Binder mutants against a bacterial DUF6504 domain-containing protein

Target sequence: MKPSGFNPKARWDRHIPEDADASQQELLDEKIKVLAFFNSGKILPRLFIWRDKKYRVRATTYAWQERQGAETINRFSVYTGSDLYQLSFSNTTYGWRLDKILT

Starting minibinder, the first working design: MRYYAIRPKGGDIVAYTKPTPDGDAISYIAVFLVGDIPVLILFVEKDPDIAEQFMKDALLVVAEETGVEYELIELEREGDLKIFYKNLRLLN

Folding the sequences together gives this model.
Amino acid sequence: MKPSGFNPKARWDRHIPEDADASQQELLDEKIKVLAFFNSGKILPRLFIWRDKKYRVRATTYAWQERQGAETINRFSVYTGSDLYQLSFSNTTYGWRLDKILT
Amino acid sequence: MRYYAIRPKGGDIVAYTKPTPDGDAISYIAVFLVGDIPVLILFVEKDPDIAEQFMKDALLVVAEETGVEYELIELEREGDLKIFYKNLRLLN
């Protein structure tokens, strides 16, 4: 995982406790367009558009849930053939976001 | 604001999009079954031509992954919201 920024202060935090590697990651937190399949209780993102570029998901490498305020957020680490991306999906708002780029 | 229906090629309409204002853009959502697998298309977009193209691209991916071709049909008015909300329940 590559270093992502230079603000060492973390607040309430953006996964910093689990990542000792420079601890700085670029937080994008941008809305994205997503096609997803739902299979056997799993959410499987398959295609997303970020900044007008199309990214086909080759594999979901990790999926987990986090609490953010009063809601539970589904997080996904997805491989597109070039990079790893962290996506999120809210069951309450049905919103998809690109959280950050992972390497 | 554009409205769409989705149907398998040669078949009956199975889903409708629901556009909703989201700031200066429109939020689009559509849910439908391909076999027994629920599929969700969900995005926010300001430009209706880009929105239409993404939905078409998503349906091409559905066809690649499931073997079932779907058509996107533009409607003159909002589609059947009862079907839309019934389909939304497929996501649990």

Every structure and every effect on binding described here is computed, not measured in an experiment.

1. Problem: Binder Phe43, on strand 5, rests against target Lys33. Will the target be bound less tightly, by prediction, after Phe43→Lys? Solution: Yes, far less tightly in the model, so the working design keeps Phe43. The mutant cannot be placed reliably on the target. A likely reason is that the edit removes a ring that covers the hydrocarbon stem of target Lys33 and puts a like charge beside it.

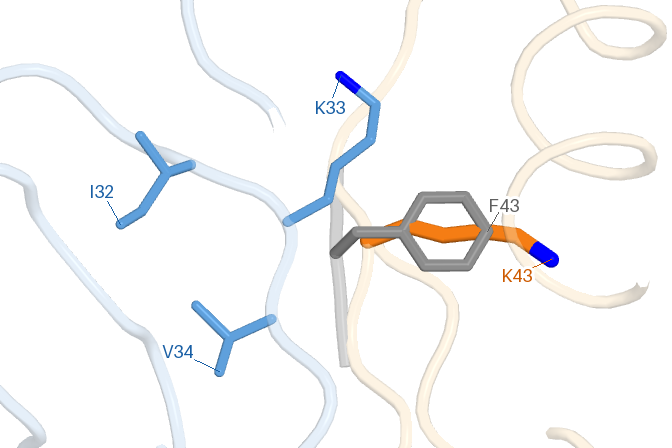
Binder Phe43→Lys, with the old side chain gray, the new one orange, and target Ile32, Lys33 and Val34 blue. Dashes in these pictures mark polar contacts in a single prediction; the text follows the consensus of the predictions, so the two can differ.

2. Problem: Binder Ala58, on helix 1, touches target Leu35. True or false: Ala58→Leu would boost predicted affinity. Solution: False; predicted affinity goes down, and Ala58 stays. No dependable arrangement of the complex emerges, so the new contacts are unknown. Leucine's forked shape, more than its size alone, may fit poorly here.

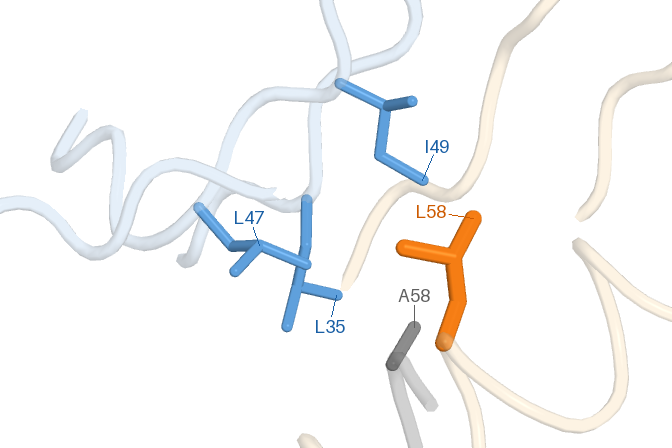
Binder Ala58→Leu beside target Leu35, Leu47 and Ile49.

3. Problem: Binder Leu40, on strand 5, pairs its backbone with target Ala36 and lies against target Phe38 and Phe89. Does Leu40→Phe undermine what the working design does well in the model? Solution: No, predicted binding keeps pace, though the edit is not adopted. The ring retains those contacts and adds packing with target Ala36, Ile43 and Trp96. Elsewhere, binder Asp22 loses its salt bridge to target Lys31 and binder Leu88 leaves target Tyr94, which may cancel the gain.

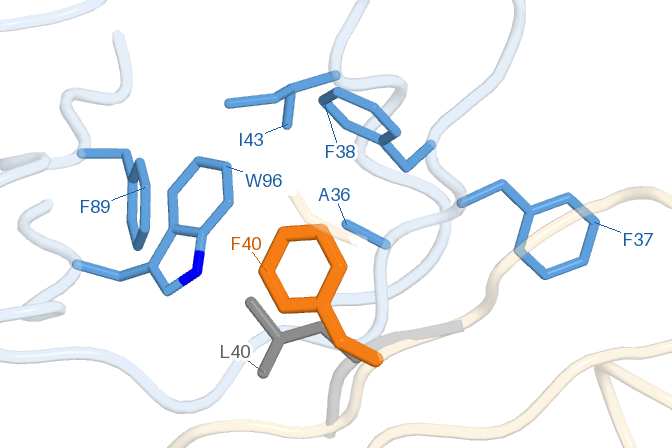
Binder Leu40→Phe among target Ala36, Phe38, Ile43, Phe89 and Trp96.

4. Problem: Binder Val61, on helix 1, sits against target Leu35 and Arg56. If the Val61→Leu mutant were made, would it be expected to lose grip? Solution: Yes, its predicted grip would loosen, so Val61 remains. The model is unsure how this mutant docks. Leucine is also hydrophobic but reaches farther, and it may crowd the space between the helix and the target's strands.

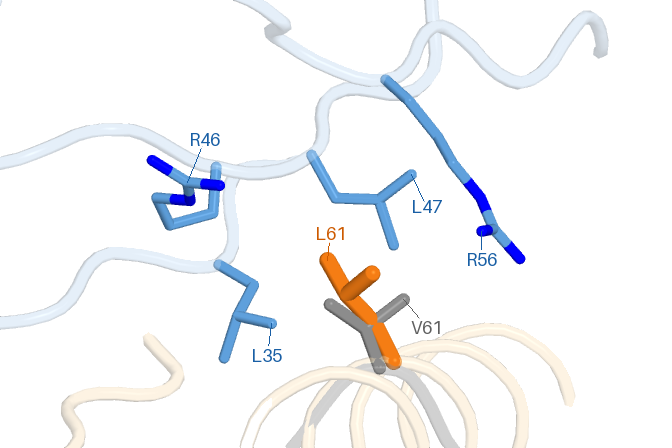
Binder Val61→Leu with target Leu35, Arg46, Leu47 and Arg56.

5. Problem: Binder Leu91, on helix 2, contacts target Phe38. Briefly: what does Leu91→Trp do to predicted binding? Solution: It has essentially no computed effect, and Leu91 is retained. Tryptophan spreads across target Phe38, Phe89 and Tyr94. However, binder Leu40 and Phe54 lose touch with target Phe89 and Leu47, respectively, and binder Leu42 loses its backbone hydrogen bond to target Val34. The wider aromatic contact seems to come at the expense of the fit elsewhere.

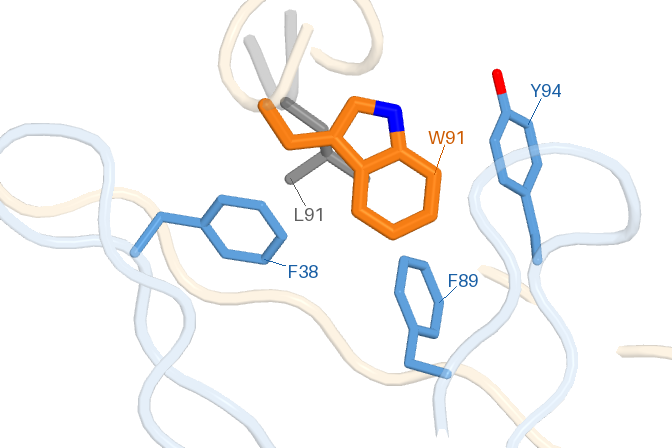
Binder Leu91→Trp near target Phe38, Phe89 and Tyr94.

6. Problem: Binder Val61 meets target Leu35 and Arg56. Estimate whether Val61→Trp improves, impairs or maintains binding. Solution: It is predicted to impair binding, and the working design is unchanged. There is no trustworthy bound structure from which to read contacts. With both leucine and tryptophan faring worse than valine, limited room at this position is a reasonable inference.

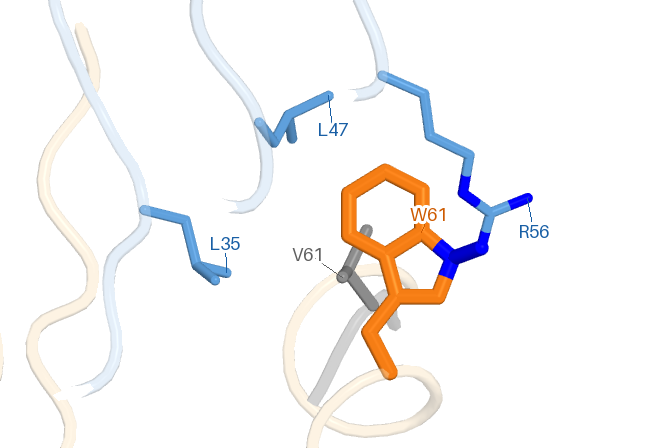
Binder Val61→Trp with target Leu35, Leu47 and Arg56.

7. Problem: The methyl group of binder Ala58 touches target Leu35. Will the modelled target be bound less tightly after Ala58→Phe? Solution: No, about equally tightly by prediction, so alanine stays. The ring reaches target Lys33, Val34, Leu35, Leu47 and Ile49, and binder Val44 gains a backbone hydrogen bond to target Lys33. Meanwhile, binder Phe54 gives up target Val34 and Leu47, and binder Val62 gives up target Phe37. A flat ring apparently fits where leucine does not, but partly takes over surface that was already covered.

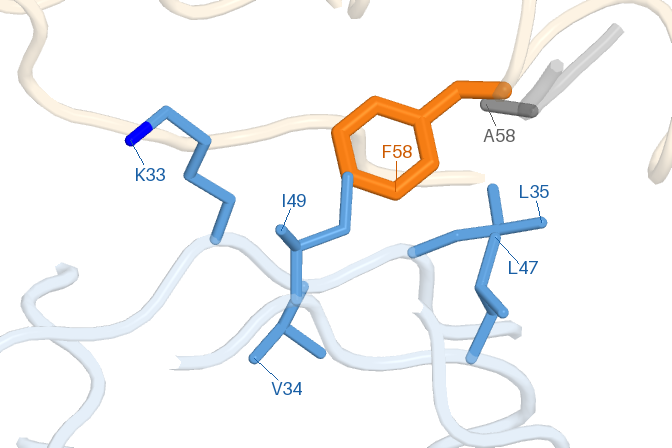
Binder Ala58→Phe with target Lys33, Val34, Leu35, Leu47 and Ile49.

8. Problem: Binder Leu91 leans on target Phe38. True or false: Leu91→His would raise the computed affinity. Solution: False; computed affinity falls, and the edit is dropped. The mutant's position on the target is uncertain. Since leucine and tryptophan both serve here, histidine is probably too polar for this aromatic patch.

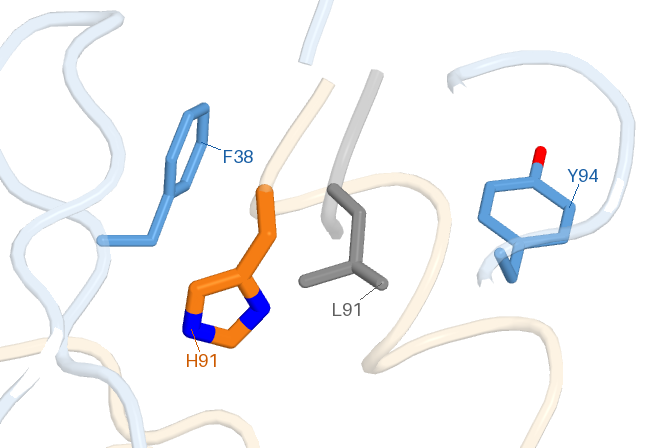
Binder Leu91→His beside target Phe38 and Tyr94.

9. Problem: Binder Val62, on helix 1, nestles against target Leu35 and Phe37. Does Val62→Tyr undermine the working design's modelled hold on the target? Solution: Yes, it undermines predicted binding, so Val62 is kept. The prediction yields no convincing bound arrangement. A long ring with a polar tip may be hard to accommodate in a hydrophobic spot that suits compact valine.

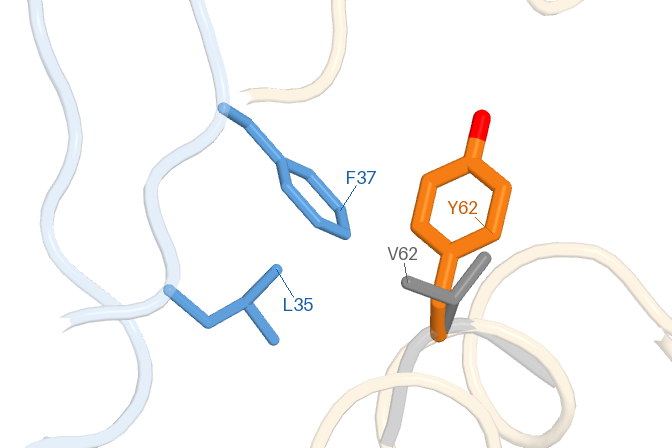
Binder Val62→Tyr, laid onto the earlier design's pose, with target Leu35 and Phe37.

10. Problem: Binder Asp80 lies in a loop and makes no lasting contact with the target. Would an Asp80→Asn mutant be expected to lose grip? Solution: No, its predicted grip would tighten, and Asn80 joins the working design. Asparagine makes no consistent target contact either, so the contacts do not explain the gain. Removing a negative charge might act indirectly, through the loop's shape or the binder's overall charge.

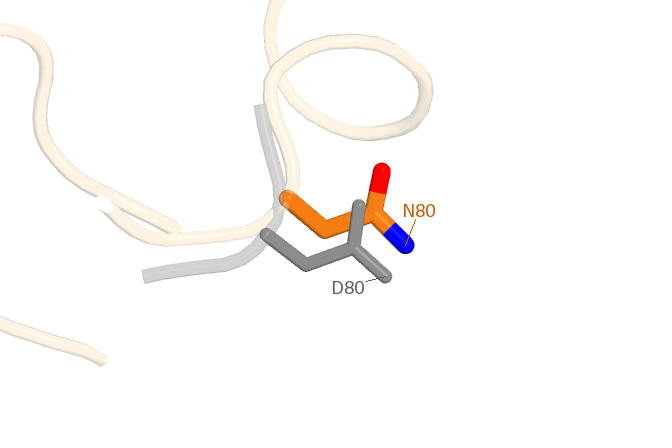
Binder Asp80→Asn, with no target residue close enough to be drawn.

11. Problem: Binder Leu88, on helix 2, lies against target Tyr94. Briefly: how does Leu88→His affect predicted binding? Solution: It impairs binding in the model, and Leu88 remains. Histidine still touches target Tyr94, so a lost partner does not account for the result. A more polar side chain may simply gain less from being buried against that ring.

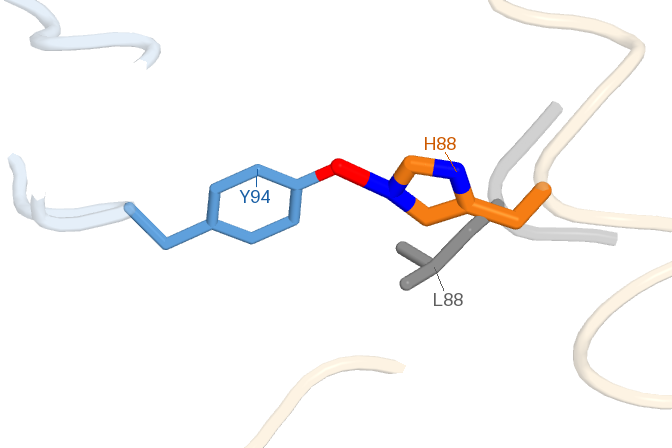
Binder Leu88→His next to target Tyr94.

12. Problem: Binder Val39, on strand 5, contacts target Phe37. Estimate whether Val39→Met improves, impairs or maintains binding. Solution: The prediction is that it impairs binding, so Val39 stays. Methionine still meets target Phe37, but binder Ile37 no longer does. Binder Leu40 also parts from target Phe89, and the salt bridge from binder Asp22 to target Lys31 disappears. Valine's branching near the backbone favors strands, and flexible methionine may hold this one in place less well.

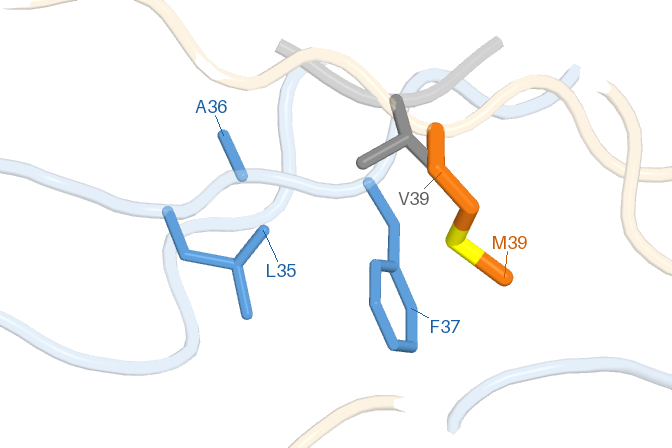
Binder Val39→Met along target Leu35, Ala36 and Phe37.

13. Problem: Binder Leu40 hydrogen-bonds backbone to backbone with target Ala36 and touches target Phe38 and Phe89. Will the target be held less tightly in the model after Leu40→Tyr? Solution: Yes, less tightly by prediction, and leucine is retained. Tyrosine keeps the backbone bond and the contact with target Phe89 but loses target Phe38. Because phenylalanine is tolerated here, the likely problem is the hydroxyl group, which is costly to bury without a partner.

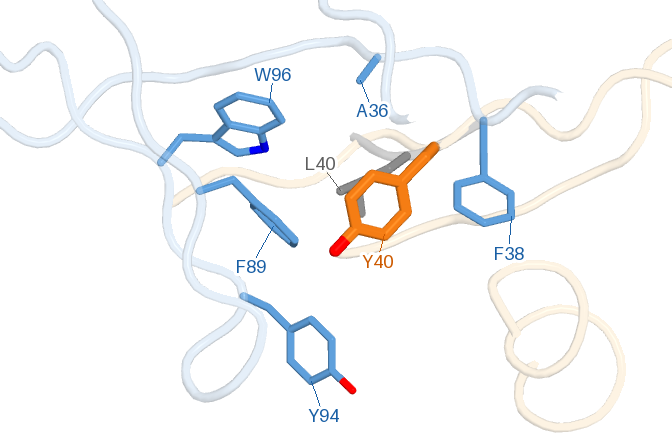
Binder Leu40→Tyr among target Ala36, Phe38, Phe89, Tyr94 and Trp96.

14. Problem: Binder Glu64, on helix 1, forms a salt bridge with target Arg56. True or false: Glu64→Tyr would boost predicted affinity. Solution: False; predicted affinity drops sharply, and Glu64 stays. The model cannot settle on how the mutant binds. Neutral tyrosine cannot replace the salt bridge, which suggests that this charge pair matters greatly, although the ring's bulk may also contribute.

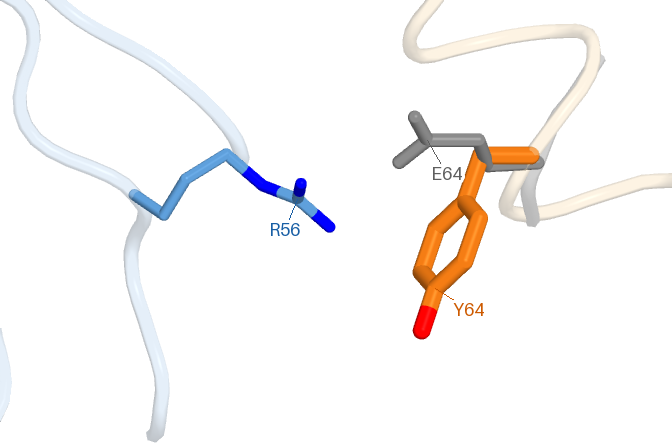
Binder Glu64→Tyr beside target Arg56.

15. Problem: Binder Ile50, on helix 1, only grazes target Lys33. Does Ile50→Lys undermine what the working design already achieves in the model? Solution: No, it builds on it with a large predicted gain, and Lys50 is carried forward with Asn80. The lysine forms a salt bridge with Asp52 in a target loop. That pairing probably puts an underused position to work, and it may also offset repulsion between target Asp52 and nearby binder Glu45.

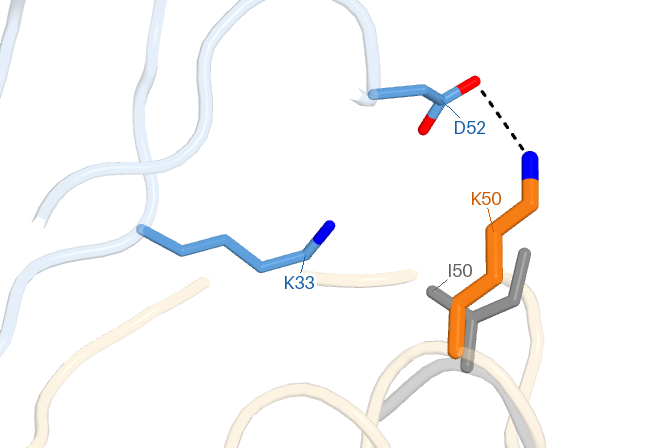
Binder Ile50→Lys with target Lys33 and Asp52.

16. Problem: Binder Leu42, on strand 5, pairs its backbone with target Val34 and rests on target Phe89, Tyr94 and Trp96. If the Leu42→Ser mutant were made, would its predicted grip weaken? Solution: No, its predicted grip would tighten, and Ser42 enters the working design. Serine gives up the aromatic packing but keeps the strand pairing and hydrogen-bonds to the backbone of target Tyr94. Binder Val44 also comes into contact with target Lys31. A small side chain with a satisfied hydroxyl may let the strand settle more snugly.

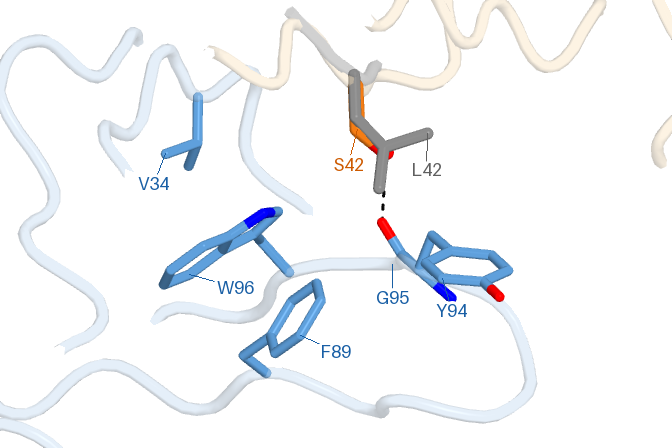
Binder Leu42→Ser with target Val34, Phe89, Tyr94, Gly95 and Trp96.

17. Problem: Binder Phe54, on helix 1, covers target Lys33, Val34, Leu47 and Ile49. Briefly: what does Phe54→Gln mean for predicted binding? Solution: There is no appreciable computed effect, so Phe54 stays. Glutamine hydrogen-bonds to target Lys33 and lies against it and target Ile49. Binder Phe43 picks up target Val34 and Ile49, and binder Lys50 adds packing with target Asp52, while binder Ile29, Val44 and Val61 lose target Tyr94, Lys31 and Leu47, respectively. The gains and losses appear to balance.

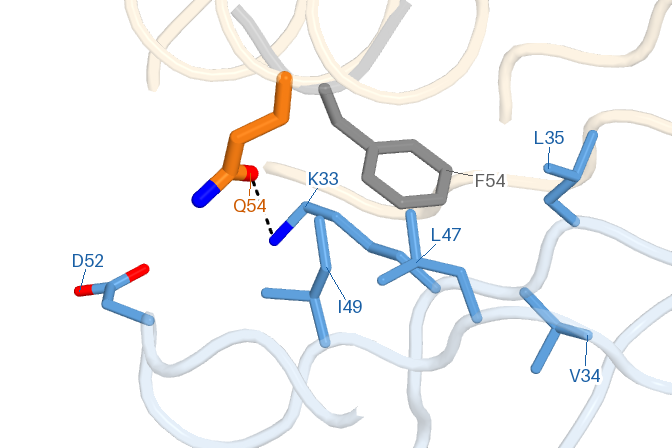
Binder Phe54→Gln with target Lys33, Val34, Leu47, Ile49 and Asp52.

The best design overall carries Ile50→Lys, Leu42→Ser and Asp80→Asn. It is predicted to bind far better than the start, and its interface is modelled with confidence.

Final sequence: MRYYAIRPKGGDIVAYTKPTPDGDAISYIAVFLVGDIPVLISFVEKDPDKAEQFMKDALLVVAEETGVEYELIELEREGNLKIFYKNLRLLN

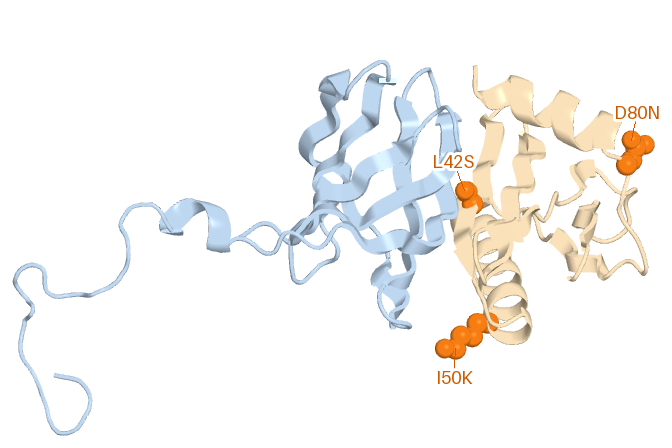
The whole final complex, with the target pale blue, the binder pale orange and the side chains that differ from the start as orange spheres.

The predictions favor a binder whose strand 5 pairs with the target's backbone, through binder Pro38, Leu40 and Ser42 opposite target Phe38, Ala36 and Val34. Along that binder strand they favor valine at 39, leucine or phenylalanine at 40, a small hydrogen-bonding serine at 42, and phenylalanine at 43 against target Lys33.

On binder helix 1, they favor compact Val61 and Val62 over target Leu35, flanked by complementary charges: binder Lys50 for target Asp52, and binder Glu64 for target Arg56. Binder position 54 accepts phenylalanine or glutamine, and 58 accepts alanine or phenylalanine but not leucine. Binder positions 88 and 91 do best with hydrophobic side chains facing target Tyr94 and Phe38. Away from the interface, asparagine is preferred to aspartate at binder position 80, for unclear reasons.

The predictions argue against giving the binder lysine at 43, methionine at 39, larger side chains at 61 or 62, tyrosine at 40 or 64, or histidine at 88 or 91. Larger rings that gain contacts locally while costing others elsewhere bring no predicted benefit.